Engineer: The target is the CRISPR system Cms protein Csm2 from Cardiobacterium hominis.

Target sequence: MNVNLKDIQLQAPLQANIFSDIAARAAEDISQNKEQNKASQIRKYYDELLLWHNKIQQEQGDEARQKKYHDAAPFIQMLKAKVAYARGRKSGGKTLLDDNFVAIFNRLIDQISDPATLKNAKLFFEAMLGYRKAYETKNS

Starting antibody Fv, numbered sequentially along its heavy (H:) and light (L:) chains: VH: QVQLLESGAELARPGASVKLSCKASGYDFSLFLTQWVRQRPGQGLEWIGAILPRFGIIRYSQKFKGKATLTADTSSSTASMQLSSLASEDSAVYYCARRSYRSDYWGQGTSVTVSS VL: DIQMTQSPSSLSASLGGKVTITCKANQDVNKDLAWYQHKPGKGPRLLIYYSSNLASGISSRFSGSGSGRDYSFSISNLEPEDAATYYCLQYYYFPYTFGGGTKLEIK

Predicted structure:
Amino acid sequence: MNVNLKDIQLQAPLQANIFSDIAARAAEDISQNKEQNKASQIRKYYDELLLWHNKIQQEQGDEARQKKYHDAAPFIQMLKAKVAYARGRKSGGKTLLDDNFVAIFNRLIDQISDPATLKNAKLFFEAMLGYRKAYETKNS
Amino acid sequence: QVQLLESGAELARPGASVKLSCKASGYDFSLFLTQWVRQRPGQGLEWIGAILPRFGIIRYSQKFKGKATLTADTSSSTASMQLSSLASEDSAVYYCARRSYRSDYWGQGTSVTVSS
Amino acid sequence: DIQMTQSPSSLSASLGGKVTITCKANQDVNKDLAWYQHKPGKGPRLLIYYSSNLASGISSRFSGSGSGRDYSFSISNLEPEDAATYYCLQYYYFPYTFGGGTKLEIK
């Protein structure tokens, strides 16, 4: 795997290249097999993070956001189980997700502990999807 | 294809300001870090700062805080750098660049000449 | 700001030879170190990223190595077009910082 999972650190202060070179390495790692980690299969996990981020950001003030985060935390953590299930599922003889995606996603979820780290996880995932798309355009 | 086109040469007097532009094409401008670098005559490369619009990142070298102001217009895919309080030591070629994982893209350079 | 100490500042070598340039950071930069070639009248050209990876379209005559604070860059089978100034760049911490440069002349 090109990315070192330890380099994915979502607590401030952030590394200069967290949403650039680090996210791009992760994007390459999830793009190793065209039959796995399809956009339709991975975008829904991004959409779940975005949904929770948006719900928390609707609260007024840091205390209310933190309380909303505590309510949301079990459901955010449940995404690891959903990804593990999708890794065990097959379509056309191949699993829907590969080990690289699962490792990177679990690292993101493990780094989430508050509204700020949730936001950074969502931003990292967004960057990773963006770089994956850019690689597809460059190769065509 | 990825391209960065910089604005034309500038001639300025000491104390003036200039605004350099860097128009990007061929990629999602807001998603990539645009950096600014200069080289004074007979000197090495100096990193000035960078902007990453999607993620709200704007950063400066300590030397250029107060001298350079970076902005970006995502609707026109244009990065800009304003240089203020120009002095003779600000005479240089200024580059914009998109840093990519496996490759870079650089503008052609903009010459700024500050003379009394 | 991270300080990058690049050595030597200038270098002279023969066609077909090999040269090695070093950069030392004053802090661990975690392999987020690039090597650039810069010729007068042109923009810089990325040769090596992430300490040892060849940039797209770059000859394997260029190589890089290192980790932590200590990084090396080599050019083998020197050609006339290799005459240039070479810079390391750390991009692990903002602000990014260049080394002082190494001017390479080909005899």
């Amino acid at each position: 795997m090109n990315v070192n999972l330890k380099d994915i650190q979502l607590q401030a202060p952030l590394q200069a290249n967290i949403f650039s070179d680090i996210a791009a390495r992760a994007a390459e790692d999830i793009s190793q097999n065209k039959e796995q980690n399809k956009a339709s299969q991975i975008r829904k996990y991004y959409d779940e993070l975005l949904l929770w981020h948006n719900k928390i950001q609707q609260e007024q003030g840091d205390e209310a956001r933190q309380k909303k985060y505590h309510d949301a935390a079990p459901f955010i953590q449940m995404l690891k189980a959903k990804v593990a299930y999708a890794r065990g599922r097959k379509s056309g003889g191949k699993t829907l997700l590969d080990d690289n995606f699962v490792a990177i996603f679990n690292r993101l979820i493990d780094q989430i502990s508050d509204p700020a780290t949730l936001k950074n996880a969502k931003l990292f995932f967004e960057a990773m999807l963006g770089y994956r798309k850019a690689y597809e355009t460059k190769n065509s | 294809q990825v391209q960065l086109l910089e604005s034309g040469a500038e001639l300025a007097r000491p104390g003036a300001s200039v605004k350099l532009s860097c128009k990007a094409s061929g990629y999602d401008f807001s998603l990539f870090l645009t950096q600014w670098v200069r080289q004074r005559p007979g000197q090495g490369l100096e990193w000035i700062g960078a902007i990453l619009p999607r993620f709200g990142i704007i950063r400066y070298s300590q030397k250029f805080k107060g001298k350079a102001t970076l902005t970006a217009d995502t609707s026109s895919s244009t990065a800009s750098m304003q240089l203020s309080s120009l002095a003779s030591e600000d005479s240089a070629v200024y580059y914009c660049a998109r840093r990519s994982y496996r490759s870079d893209y650089w503008g052609q350079g903009t010459s700024v000449t500050v003379s009394s | 700001d991270i300080q990058m100490t690049q050595s030597p500042s200038s270098l002279s070598a023969s066609l077909g030879g090999k040269v090695t340039i070093t950069c030392k950071a004053n802090q661990d930069v975690n392999k987020d170190l690039a090597w650039y070639q810069h010729k007068p009248g042109k923009g810089p050209r990325l040769l090596i990223y992430y300490s040892s990876n060849l940039a797209s379209g770059i000859s394997s005559r260029f190589s890089g190595s290192g980790s932590g604070r200590d990084y090396s860059f080599s050019i083998s089978n020197l050609e006339p077009e290799d005459a240039a100034t070479y810079y390391c760049l750390q991009y692990y911490y903002f602000p990014y910082t260049f080394g002082g440069g190494t001017k390479l002349e080909i005899k």

Analyst: Every structure and outcome here is a computed prediction, untested by experiment.

Engineer: True or false: H:L31I, in CDR-H1, would boost affinity.

Analyst: False; predicted affinity stays about level. Both residues rest against target G130 and make a backbone hydrogen bond to Y131, so they seem interchangeable, although L:Y92 loses its hydrogen bond to target Q15. The starting design stays.

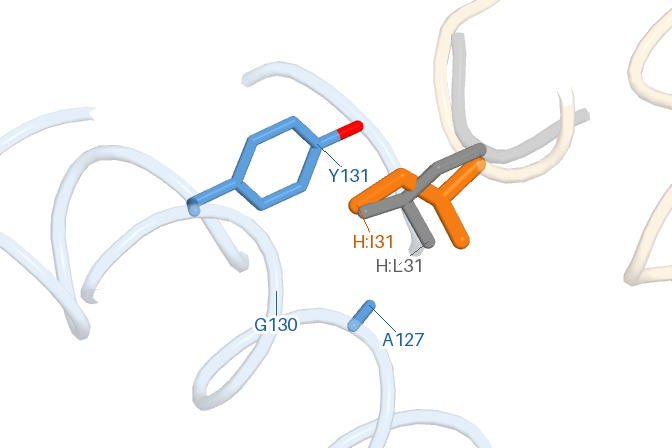
H:L31I near target A127, G130 and Y131, with the old side chain gray, the new one orange and target residues blue. Here and below, any dashes link polar atoms that lie close in one sampled model; only those that persist from model to model count as bonds in the text.

Engineer: Tell me plainly whether L:D32Q/L:Y96R helps or harms binding.

Analyst: It harms predicted binding badly. In CDR-L1, L:D32 hydrogen-bonds to target N17 and forms a salt bridge with R25, while L:Y96 in CDR-L3 only grazes A16 and N17. This candidate has no reliable placement on the target, and either edit could be responsible. Both are dropped.

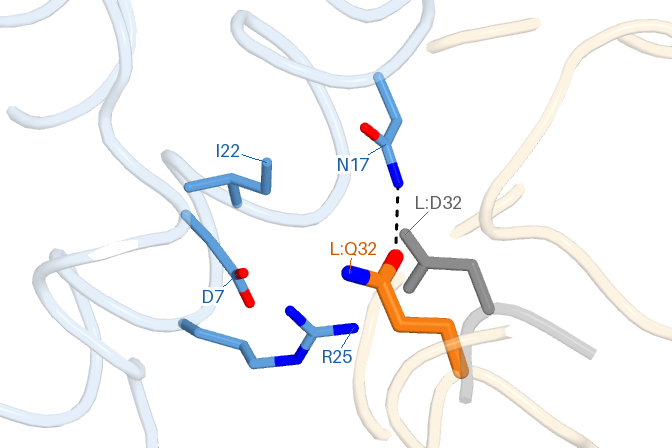
L:D32Q with target D7, N17, I22 and R25.

Engineer: What does H:R99Y, in CDR-H3, do to target engagement?

Analyst: Predicted engagement is far weaker. The arginine forms a salt bridge with target D21, and with tyrosine the complex cannot be modelled with confidence. The lost charge, the rigid ring or both may be at fault. Arginine stays.

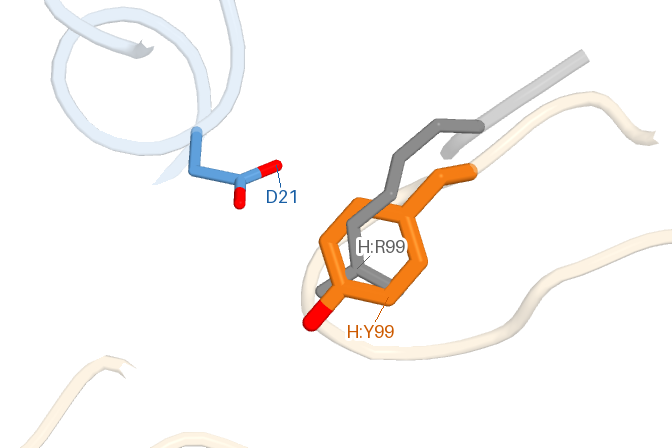
H:R99Y beside target D21.

Engineer: Is H:F55R, in CDR-H2, an upgrade?

Analyst: No, a large predicted downgrade, so it is discarded. The phenylalanine lies against target F19, L123 and A127, and the arginine candidate finds no dependable binding position. A charged group probably suits that hydrophobic patch poorly.

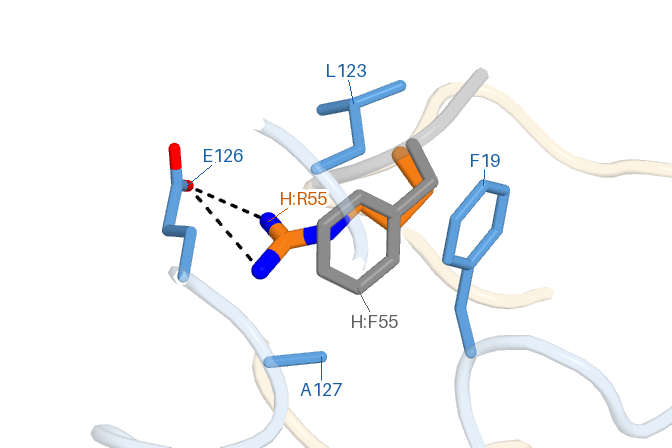
H:F55R with target F19, L123, E126 and A127.

Engineer: True or false: L:D32N would raise affinity.

Analyst: True, predicted affinity goes up, making this the best design so far. Asparagine keeps the hydrogen bond to target N17 but gives up the salt bridge with R25. Elsewhere, H:Y101 gains contact with target D21, L:Y93 meets L14 and L:Y50 hydrogen-bonds to D7, while L:Y92 loses its bond to Q15. A neutral side chain of the same size may let the loops settle closer to the acidic D7 and D21.

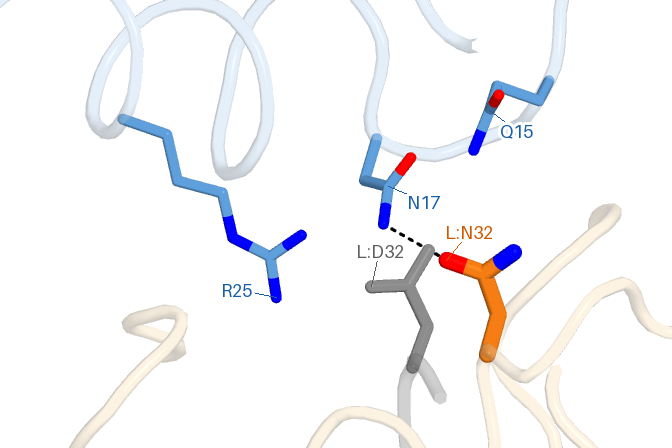
L:D32N with target Q15, N17 and R25.

Engineer: Does H:F55W help or harm?

Analyst: It harms predicted binding. Tryptophan still touches target A127 and reaches Y131, but leaves F19 and L123. The larger ring apparently fits that patch less well, so being aromatic is not enough. Phenylalanine stays.

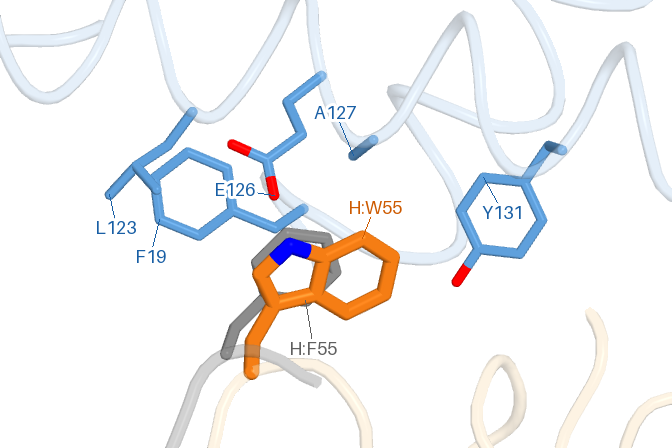
H:F55W with target F19, L123, E126, A127 and Y131.

Engineer: Predict the consequence of H:L33F/H:L52F, in CDR-H1 and CDR-H2.

Analyst: Probably stronger engagement, and this becomes the best design so far. Neither leucine touches the target consistently, whereas both rings reach its S20, plausibly filling a gap. Hydrogen bonding to target N17 shifts from L:N32 to L:Y96 and the L:Y91 backbone, and L:Y50 leaves R25. Since the edits arrive together, neither can be credited alone.

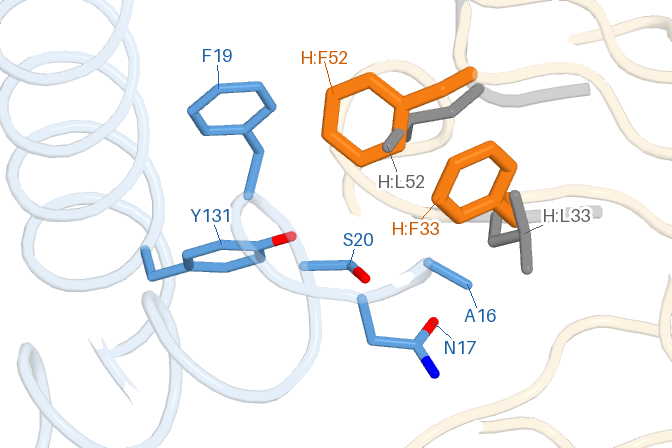
H:L33F/H:L52F with target A16, N17, F19, S20 and Y131.

Engineer: Would H:R99L be an upgrade?

Analyst: No, more of a predicted sidegrade. In this design the arginine only brushes target D21, which may be why a leucine with no lasting contact is tolerated. The light chain also loses hydrogen bonds to target D7 and N17, without evident cost. Arginine stays.

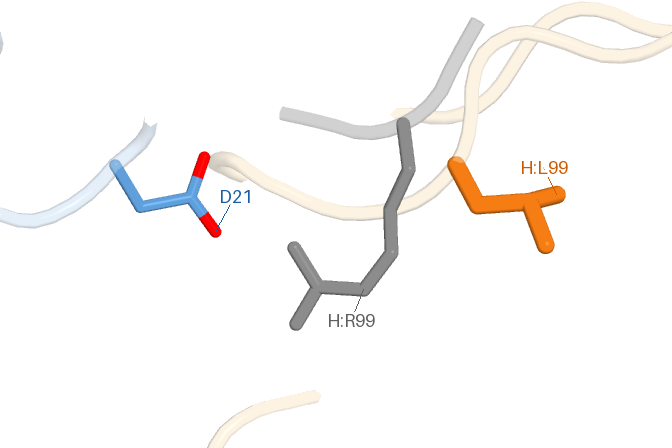
H:R99L beside target D21.

Engineer: True or false: H:L31R would strengthen binding.

Analyst: False; predicted affinity falls sharply. Leucine lies against target G130 and Y131, with its backbone bonded to Y131, but arginine leaves the complex without a trustworthy arrangement. A long, charged side chain may be awkward on this helix surface, near target K133. Leucine stays.

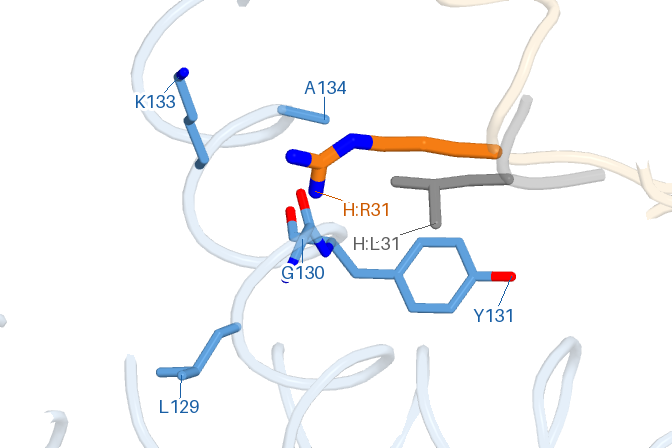
H:L31R laid onto the earlier design's pose, with target L129, G130, Y131, K133 and A134.

Engineer: Tell me whether H:Y101F, in CDR-H3, helps or harms.

Analyst: Neither, really, in the prediction. Both rings lie across target D21, A24 and R25. Phenylalanine replaces the hydrogen bond to E28 with simple contact, and H:F52 slips off target S20. The ring seems to matter more than the hydroxyl. The edit is not kept.

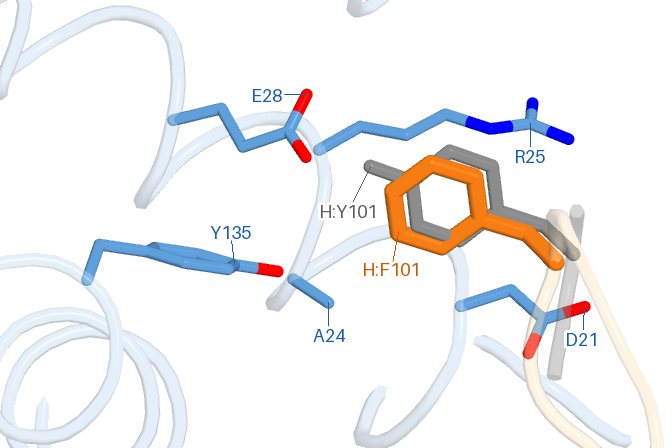
H:Y101F with target D21, A24, R25, E28 and Y135.

Engineer: What does H:L31I do on the best design so far?

Analyst: Probably little to engagement. Isoleucine preserves the contacts with target G130 and Y131, including the backbone bond. H:I57 gains target F19, H:F52 leaves S20, and hydrogen bonding to N17 returns from L:Y91 and L:Y96 to L:N32. Either branched hydrophobic residue appears to serve, and leucine stays.

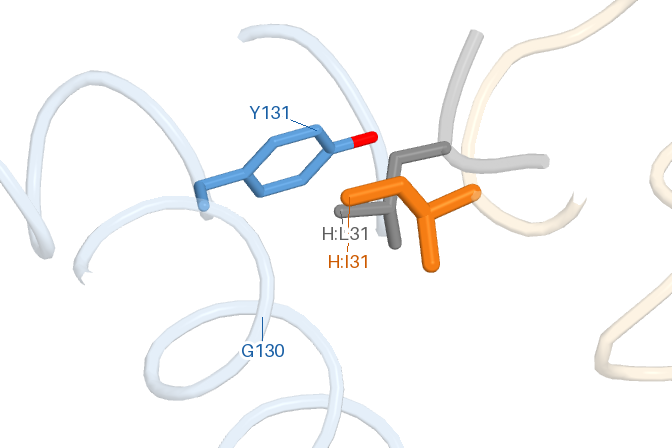
H:L31I with target G130 and Y131.

Engineer: Is H:S100H, in CDR-H3, an upgrade?

Analyst: Yes, a predicted upgrade, and now the best design so far. Serine hardly reaches target D21, whereas histidine sits against both S20 and Y131, plausibly filling the space between them. H:Y101 also gains packing against target E28. The shifts around F19, S20 and N17 seen in the previous candidate recur, but they brought no gain there, so the new ring is the likelier explanation.

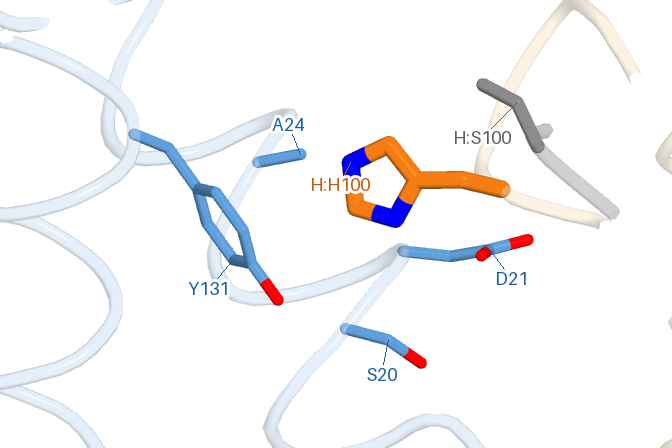
H:S100H with target S20, D21, A24 and Y131.

Engineer: True or false: H:F33G/H:H100N would increase affinity.

Analyst: False; predicted affinity goes down. Glycine gives up the contact with target S20, and asparagine trades histidine's hold on S20 and Y131 for glancing contacts with D21, A24, Y131 and Y135. H:F32 gains target A134, but H:L31 loses its backbone bond to Y131 and H:F55 loses contact with E126. Removing both rings may hollow out the interface, though this candidate cannot apportion the loss. Neither edit is kept.

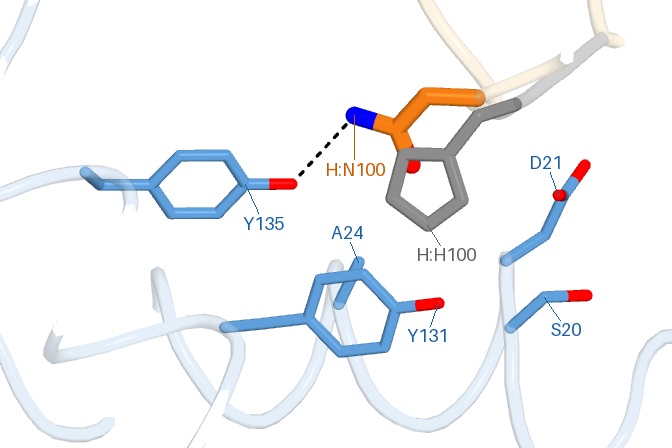
H:H100N with target S20, D21, A24, Y131 and Y135.

Engineer: Does H:F32Y, in CDR-H1, help or harm?

Analyst: Neither; predicted binding is about the same. Both rings lean on target Y131, and the hydroxyl adds no evident interaction. Phenylalanine stays.

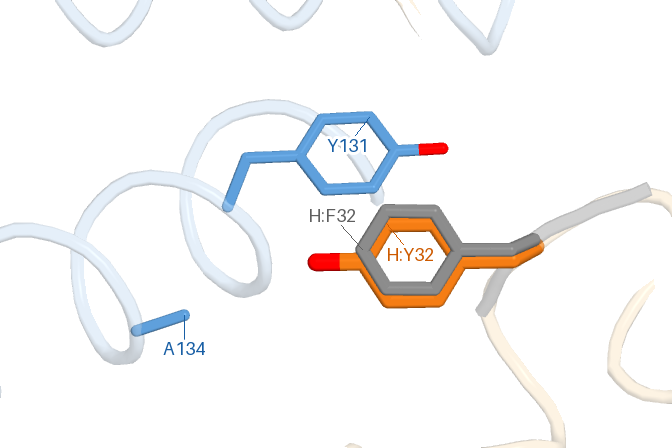
H:F32Y with target Y131 and A134.

Engineer: Predict the consequence of H:H100N alone.

Analyst: Probably weaker engagement. Asparagine loses target S20 and Y131 and only skims D21, much as serine did. H:Y101 also loses packing against target E28, and L:Y50 against R25. This edit is costly even with H:F33 present, which supports the value of the histidine ring. Histidine stays.

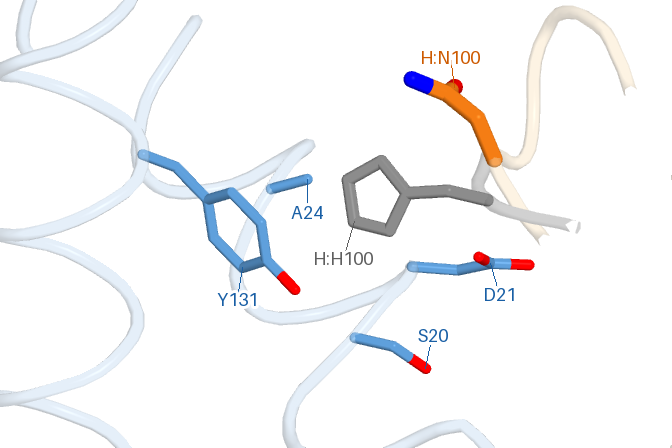
H:H100N with target S20, D21, A24 and Y131.

Engineer: Is H:R99Y an upgrade on the best design so far?

Analyst: No, a predicted downgrade, though milder than on the starting design. Here arginine forms a salt bridge with target D21, which tyrosine scarcely touches. Leucine was tolerated when that bridge was absent, so the bridge's value may depend on the surrounding residues, or the ring itself may fit poorly. Arginine stays.

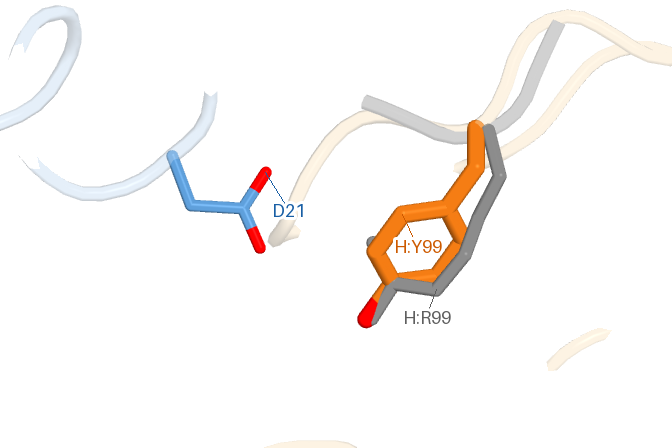
H:R99Y beside target D21.

Engineer: Which design comes out best overall?

Analyst: The one carrying H:L33F/H:L52F/H:S100H/L:D32N. It has a confidently modelled interface and is predicted to bind far better than the start.

Final sequence: VH: QVQLLESGAELARPGASVKLSCKASGYDFSLFFTQWVRQRPGQGLEWIGAIFPRFGIIRYSQKFKGKATLTADTSSSTASMQLSSLASEDSAVYYCARRHYRSDYWGQGTSVTVSS VL: DIQMTQSPSSLSASLGGKVTITCKANQDVNKNLAWYQHKPGKGPRLLIYYSSNLASGISSRFSGSGSGRDYSFSISNLEPEDAATYYCLQYYYFPYTFGGGTKLEIK

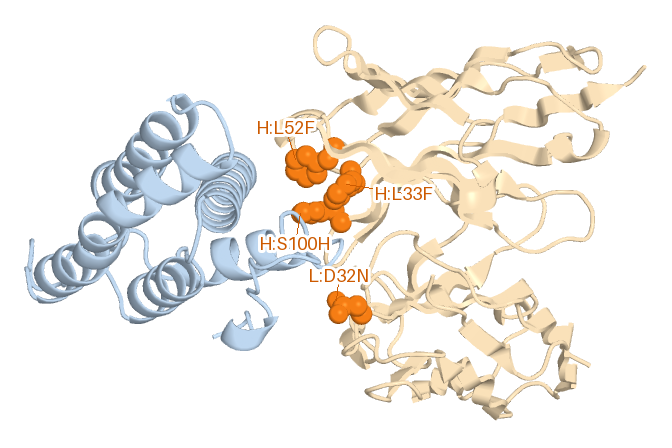
The whole final complex, with the target pale blue, the binder pale orange and side chains that differ from the start as orange spheres.

Engineer: What does this target want from a binder?

Analyst: The predictions favor close-fitting rings and hydrophobic side chains on the heavy chain. That means phenylalanine at H:55 against target F19, L123 and A127, leucine or isoleucine at H:31 against G130 and Y131, and phenylalanine or tyrosine at both H:32, against Y131, and H:101, across A24 and R25. Histidine at H:100 spans target S20 and Y131. Phenylalanines at H:33 and H:52 are favored as a pair, though only H:F33 still contacts S20 in the final model.

Arginines meet the acidic residues: H:R99 pairs with target D21, H:R102 with E28 and H:R54 with E126, although the latter two arginines were never varied. On the light chain, neutral asparagine is favored over aspartate at L:32, where it hydrogen-bonds to target Q15 and N17, while the CDR-L3 aromatics cover the target loop from L14 to N17.

The predictions argue against arginine at H:31 or H:55, tryptophan at H:55, tyrosine at H:99, smaller polar residues at H:100, and the L:D32Q/L:Y96R combination.